Designing a minibinder against a Fromanvirus helicase

An exposed β-strand edge poses a particular chemical problem: its backbone amides and carbonyls are already satisfied by water, so a binder must replace those hydrogen bonds precisely while accommodating the greasy and charged side chains nearby. The site here, on a Fromanvirus helicase or possibly one domain of it, combined such an edge with the end of a helix. All structures and effects on binding below were computed, not measured.

Target sequence: MLPQRFPTVVVSSTVQKARSLADALGLRDYYPYAADQRIFFEGARADRAVIDADADVPEDFMEDLYCTVQILFQGSISRVSVKTVT

Starting binder, 92 residues: SLEEAKEAIQYALEENKKSPNKRLLEIYQIELRDPKTGKIKYLLGIESPYEAEYYLFPSKKALEKFLKENGLEKEWELLDDDDYLTIYKLKV

In silico complex, binder last:
Amino acid sequence: MLPQRFPTVVVSSTVQKARSLADALGLRDYYPYAADQRIFFEGARADRAVIDADADVPEDFMEDLYCTVQILFQGSISRVSVKTVT
Amino acid sequence: SLEEAKEAIQYALEENKKSPNKRLLEIYQIELRDPKTGKIKYLLGIESPYEAEYYLFPSKKALEKFLKENGLEKEWELLDDDDYLTIYKLKV
């Protein structure tokens, strides 16, 4: 995992699922968002975002994430899934 | 499922053969350590620049068995090792 300048933004269908995804990935410093919490993301400073590949994140939130993370802070956005092997 | 992990790793290996000048899919072994509980999570990761899939295995033995069954027990480069994680990358 790459060094971070800001907490990683983690987005999923609910805040609890975003926390579960972040914990599964071993992220130490992150902000979880639900898919319907775009307004709480406004003005955020972030150069990395992890988006739950299994979540339906609204296009307006995706645009805000792209503009902030990739364009403004020249960072990266990844669509990520974690699957349990049993 | 185990079958999903096998299909994903086989797909990644095949795709990497098609594009020798572009390593589009990187394959990782990741150990995540929780310092509070001492528990360790074992993940197989398949990453591209924009997407990643991780497979959480129930034990180190289960991951090692999977790697052996798929011909991947060797050829790993250590990338990072600290109190919280260890990361190996599959050599091309």

In the starting model, the binder's third strand and the loop before it, from Tyr50 to Phe57, ran alongside target residues Arg79 to Val85. Binder Leu32 rested on target Leu25 and Gly26, binder Leu2 on target Val85, and binder Tyr84 on target Arg28. All mutations were in the binder, and each variant was made from the running best, initially this design.

The first variant was Glu51Arg/Leu56Tyr. Glu51 had grazed target Arg79, while Leu56 bonded through its backbone to target Lys83 and Val85. The predicted outcome was a loss of binding. Tyr56 kept those bonds, touched target Ala24 and Val82, and hydrogen-bonded to the Ala24 backbone. Arg51, however, put a positive charge near target Arg79, which may have outweighed these additions.

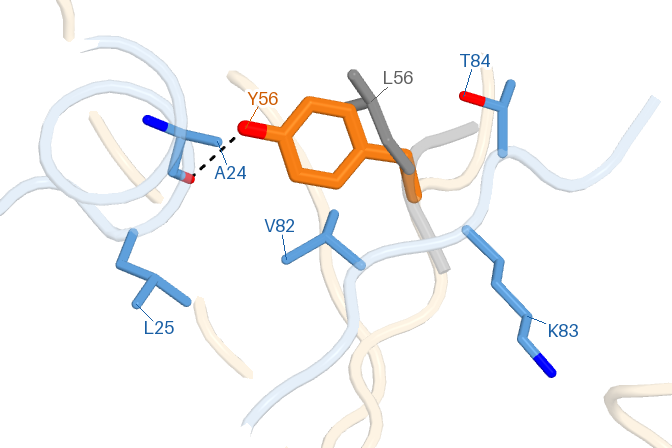
Leu56Tyr with target Ala24, Leu25, Val82, Lys83 and Thr84; close-ups show the old side chain in gray, the new in orange and target residues in blue. These views use one predicted model apiece and draw its polar contacts as dashes; the text counts only contacts that most of the models share.

Lys41Arg/Leu56Glu changed the same strand position along with a lysine that only brushed target Asp23 and Ala24. The pair was expected to raise affinity, and it became the running best. Arg41 lay against Ala24 and hydrogen-bonded to the backbone of both target residues, while Glu56 preserved the strand pairing. A guanidinium group suits the free carbonyls at a helix end, a plausible but unisolated source of the gain.

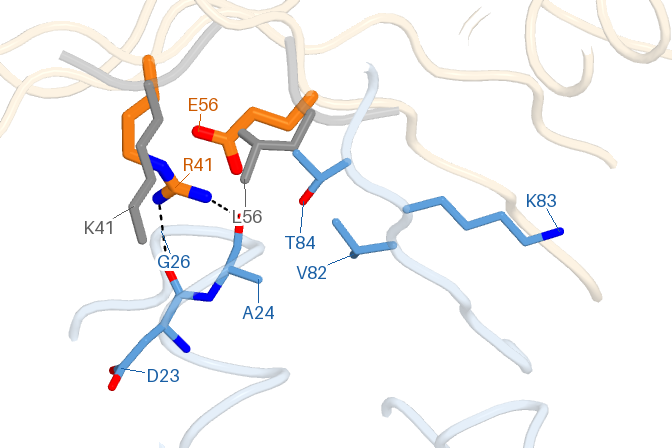
Leu56Glu and Lys41Arg with target Asp23, Ala24, Gly26, Val82, Lys83 and Thr84.

Glu51Val/Ala52Ser replaced the glutamate near target Arg79 and an alanine whose backbone paired with target Arg79 and Ser81. Predicted affinity was lower than that of the running best. Val51 leaned on Arg79 and Ser52 kept the pairing, so the contacts offered no clear explanation.

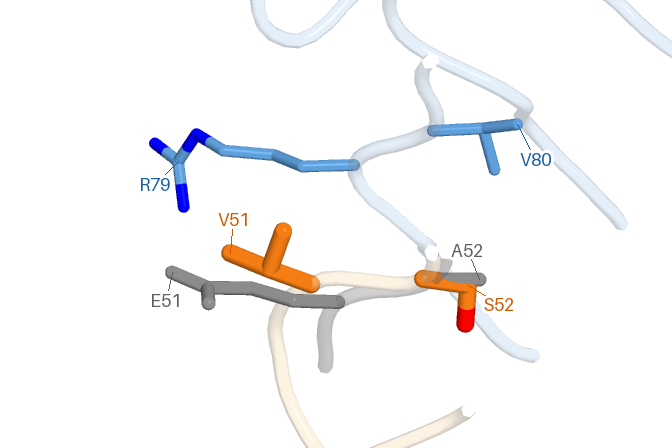
Ala52Ser and Glu51Val with target Arg79 and Val80.

Tyr55Glu/Tyr84Lys exchanged two rings for charges. Tyr55 had covered target Lys83 and Val85, and Tyr84 had rested on target Arg28. Modelled binding fell sharply, and the binder could no longer be placed reliably. Tyrosine can shelter the hydrocarbon parts of long basic side chains; losing that cover, or bringing lysine near Arg28, may have been responsible.

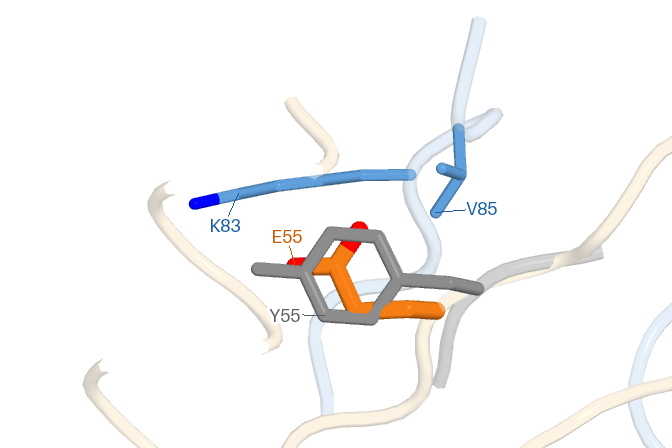
Tyr55Glu with target Lys83 and Val85.

Tyr50Gln/Glu51Asp altered the tyrosine whose backbone bonded to target Arg79 and its lightly touching neighbour. This variant was predicted to be the weaker binder. Gln50 retained the bond, and Asp51 even formed a salt bridge with Arg79. Exposed ion pairs often earn little against water, and this one perhaps could not repay the loss of the ring.

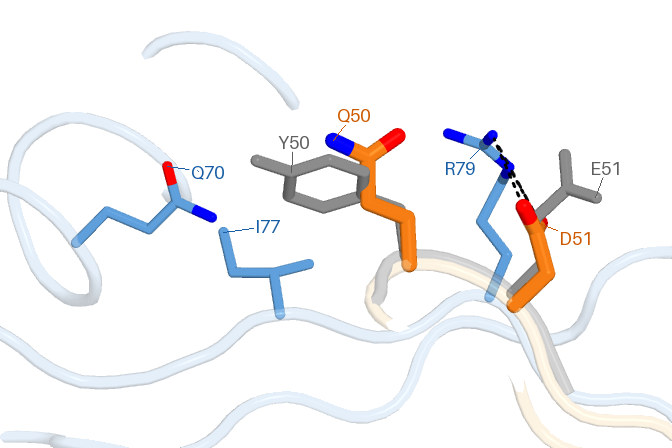
Tyr50Gln and Glu51Asp with target Gln70, Ile77 and Arg79.

Ser1Leu/Ala52Thr enlarged the terminal serine, which skimmed target Thr84 and Val85, and the strand-pairing alanine. Introduced into the running best, it produced a large loss in computed binding. Leu1 reached target Lys83 and Thr84, and Thr52 stayed paired, but binder Tyr50 lost its backbone bond to target Arg79 as Glu51 settled against that residue. The branched threonine may have crowded this end of the strand.

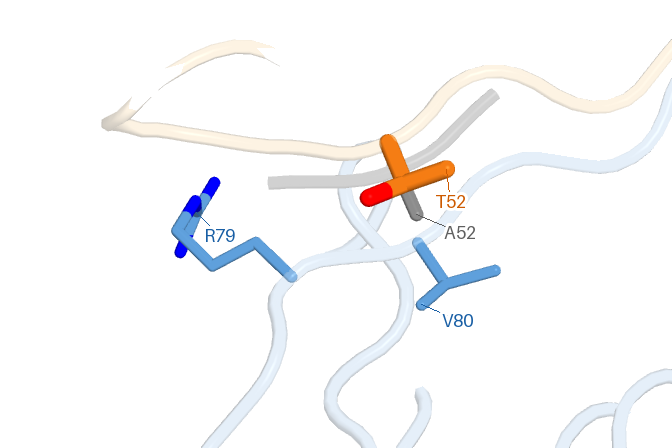
Ala52Thr with target Arg79 and Val80.

In Leu32Phe/Leu85Met, the first leucine had lain on target Leu25 and Gly26, and the second had no lasting target contact. The outcome was a predicted gain in binding, and both mutations were carried forward. Phe32 spread over target Ala24 as well, Met85 reached target Gly26, and binder Lys36 formed a salt bridge with target Asp23. Arg41 lost its hydrogen bonds to the helix end. Glycine leaves the backbone open to close approach, so broader nonpolar cover probably more than compensated.

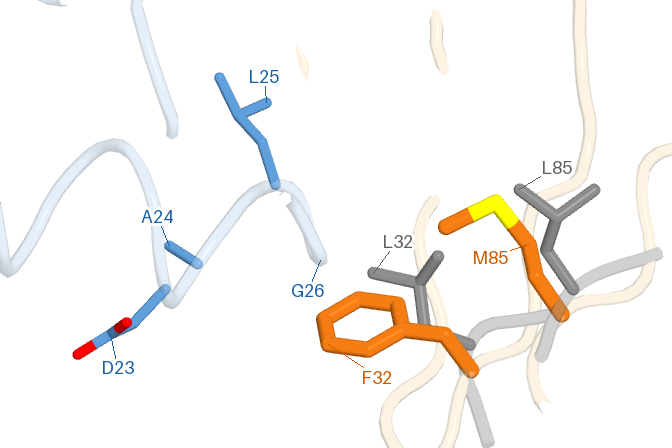
Leu32Phe and Leu85Met with target Asp23, Ala24, Leu25 and Gly26.

Lys36His/Glu51Gln changed the lysine now paired with target Asp23 and the glutamate beside target Arg79. It was expected to leave affinity essentially intact, and was not adopted. His36 touched and hydrogen-bonded to Asp23, while Gln51 rested on Arg79. A hydrogen bond could apparently stand in for the salt bridge.

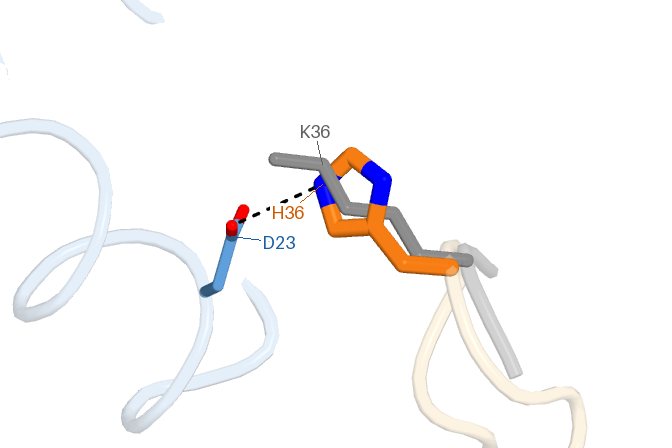
Lys36His with target Asp23.

Phe32Leu/Phe57Arg removed the ring over target Ala24, Leu25 and Gly26 and another against target Val85. Predicted affinity was far lower, and no dependable binding arrangement emerged. Since earlier designs had docked with Leu32, suspicion fell mainly on Arg57, a charged replacement beside a hydrophobic valine.

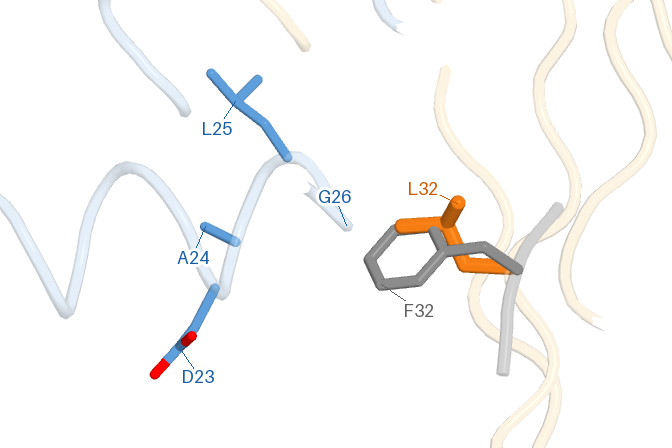
Phe32Leu with target Asp23, Ala24, Leu25 and Gly26.

Tyr54Leu/Tyr55Leu changed the middle of the strand. Tyr54 had contacted target Leu25, Val80 and Val82 and paired with target Ser81 and Lys83; Tyr55 had covered target Lys83 and Val85. Computed binding dropped steeply. Leu54 kept the same partners, but Leu55 hardly reached its own. Binder Phe32 slipped off target Ala24 and Leu25, and the Lys36 salt bridge broke. New contacts from binder Ala5 to target Val85 and binder Glu53 to target Lys83 did not compensate, suggesting that greasiness without aromatic reach was insufficient.

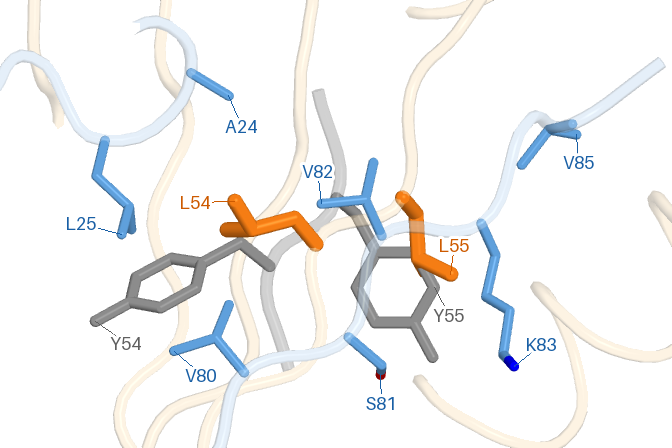
Tyr54Leu and Tyr55Leu with target Ala24, Leu25, Val80, Ser81, Val82, Lys83 and Val85.

Glu4Ile/Phe57Leu replaced a helix residue in marginal contact with target Lys83 and the ring on target Val85. The variant was modelled as much the weaker binder, without a trustworthy docked position. Both variants lacking Phe57 had thus lost their placement, which suggested that even a hydrophobic substitute was inadequate, although each carried a second mutation.

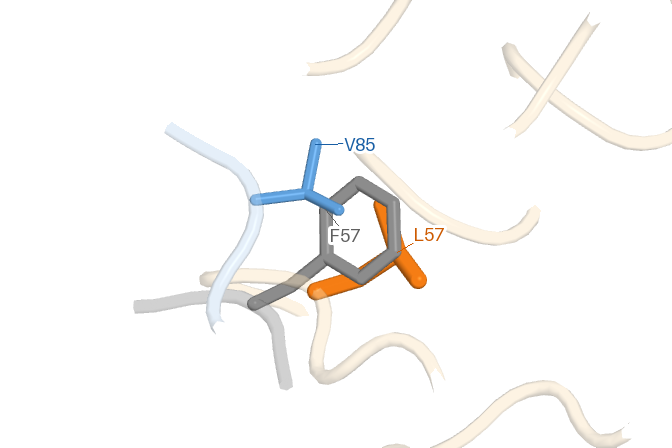
Phe57Leu with target Val85.

Tyr50Gln/Asp82Ile changed the tyrosine backbone-bonded to target Arg79 and a loop aspartate just within reach of target Arg28. It produced a large predicted loss in binding. Gln50 kept the bond, but Ile82 made no persistent contact. Binder Glu4 gained a salt bridge to target Lys83, while binder Phe32, Lys36 and Met85 lost their contacts with target Ala24, Asp23 and Gly26, respectively. The binder seemed to have loosened around the helix end.

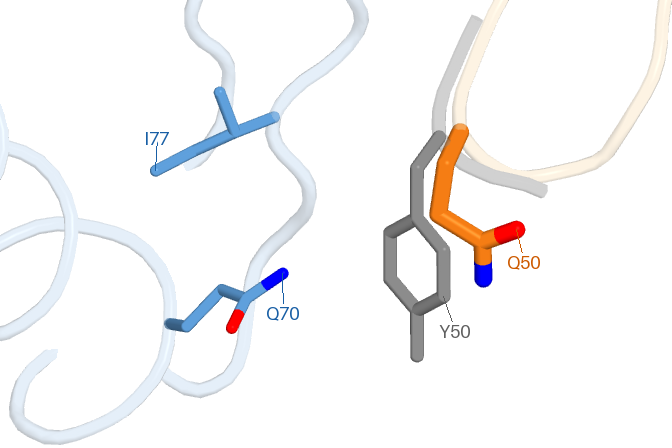
Tyr50Gln with target Gln70 and Ile77.

In Leu43Val/Asp80Gly, the leucine had lightly touched target Ala24 and Leu25, and the aspartate had no regular target partner. The computed outcome was a loss of binding. Neither new residue held contact with the target. The same Phe32, Lys36 and Met85 contacts disappeared, although binder Glu4 paired with target Lys83 and Arg41 regained its bond to target Ala24. A shorter side chain at 43, or a flexible glycine in a strand, may have undermined this surface.

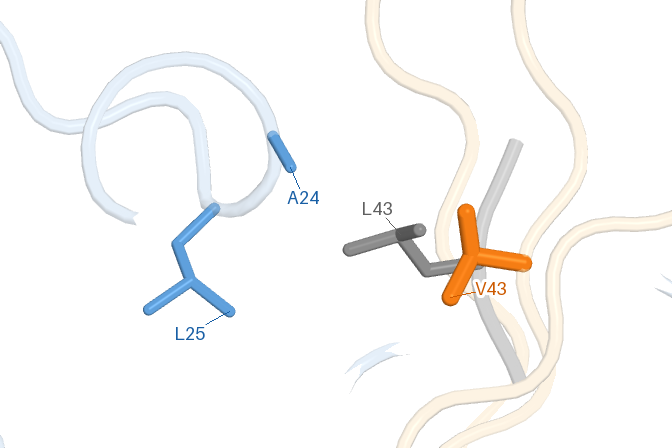
Leu43Val with target Ala24 and Leu25.

Leu43Tyr/Tyr50Phe enlarged that leucine near target Ala24 and Leu25 and removed the hydroxyl from the residue paired with target Arg79. It was expected to lower affinity greatly. Tyr43 hydrogen-bonded to the Ala24 backbone and Phe50 stayed paired, but Phe32 left target Ala24 and Met85 left target Gly26. The added bulk may have displaced them, though the missing hydroxyl could also have mattered.

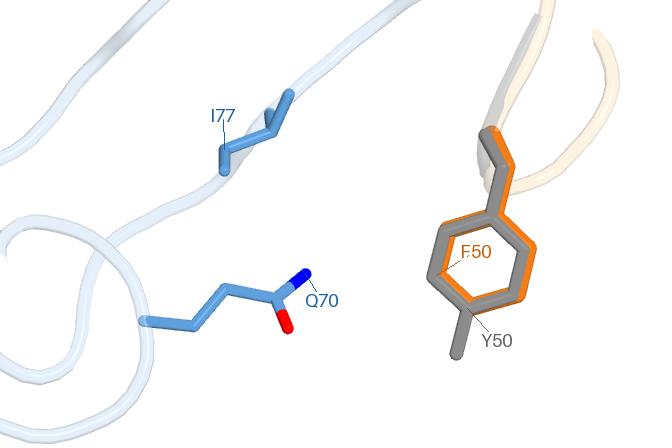
Tyr50Phe with target Gln70 and Ile77.

Asn21Asp/Asp83Gly changed two binder loop residues, neither in sustained contact with the target. Predicted affinity was higher, and this became the running best. The new residues stayed clear of the target too, so contacts did not explain the gain; an effect on loop conformation was one possibility.

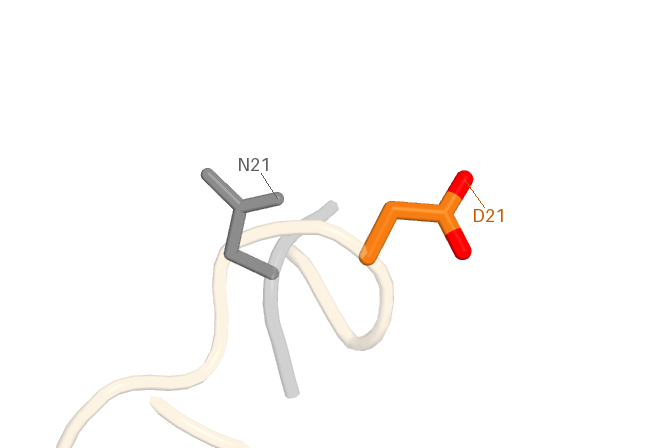
Asn21Asp, with no target residue close enough to be drawn.

Ser1Gly/Leu67Ile altered the serine skimming target Thr84 and Val85 and a helix leucine outside the interface. Predicted binding was about level with the running best, which was retained. Gly1 remained peripheral and Ile67 made no steady contact. Binder Glu4 and Lys36 settled against target Lys83 and Asp23, respectively, to little apparent effect.

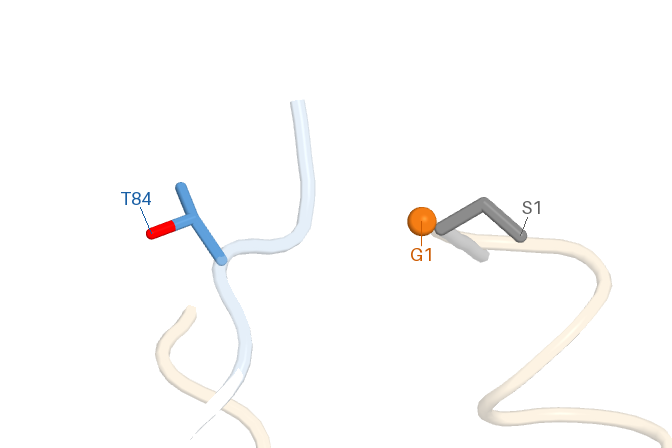
Ser1Gly with target Thr84.

The overall best design therefore carried Asn21Asp/Leu32Phe/Lys41Arg/Leu56Glu/Asp83Gly/Leu85Met. It was predicted to bind far better than the start, with a confidently modelled interface in which binder Tyr84 also touched target Gly26 and hydrogen-bonded to its backbone.

Final sequence: SLEEAKEAIQYALEENKKSPDKRLLEIYQIEFRDPKTGKIRYLLGIESPYEAEYYEFPSKKALEKFLKENGLEKEWELLDDDGYMTIYKLKV

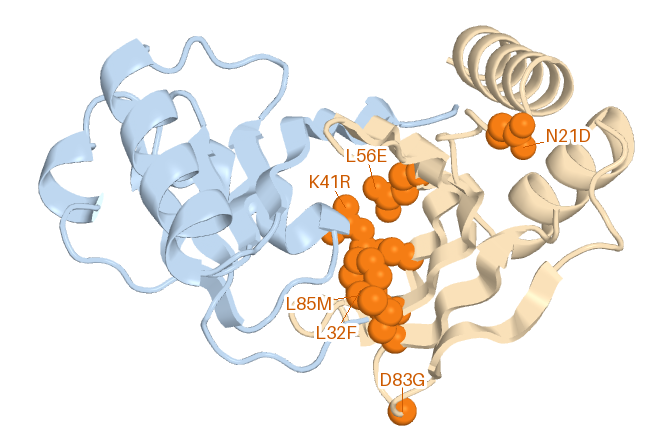
The whole final complex, with the target pale blue, the binder pale orange and side chains that differ from the start as orange spheres.

For this target, the predictions favored backbone pairing from binder positions 50, 52, 54 and 56 to target Arg79, Ser81, Lys83 and Val85, flanked by aromatic side chains. These were Tyr54 on target Leu25, Val80 and Val82, Tyr55 and Phe57 around target Val85, and Tyr84 by target Arg28. Tyrosine at 50 and a small alanine at 52 were preferred, while 56 accepted glutamate. At the target's helix end, the models favored broad nonpolar cover from Phe32 and Met85, Arg41 against Ala24, and a polar partner at 36 for Asp23.

Because mutations came in pairs, these single-position preferences remained inferences. The changes to avoid appeared to be replacing interface rings with leucine or charged residues, resizing Leu43 or Ala52, and buying an extra polar contact at the expense of close packing around target Ala24 to Gly26.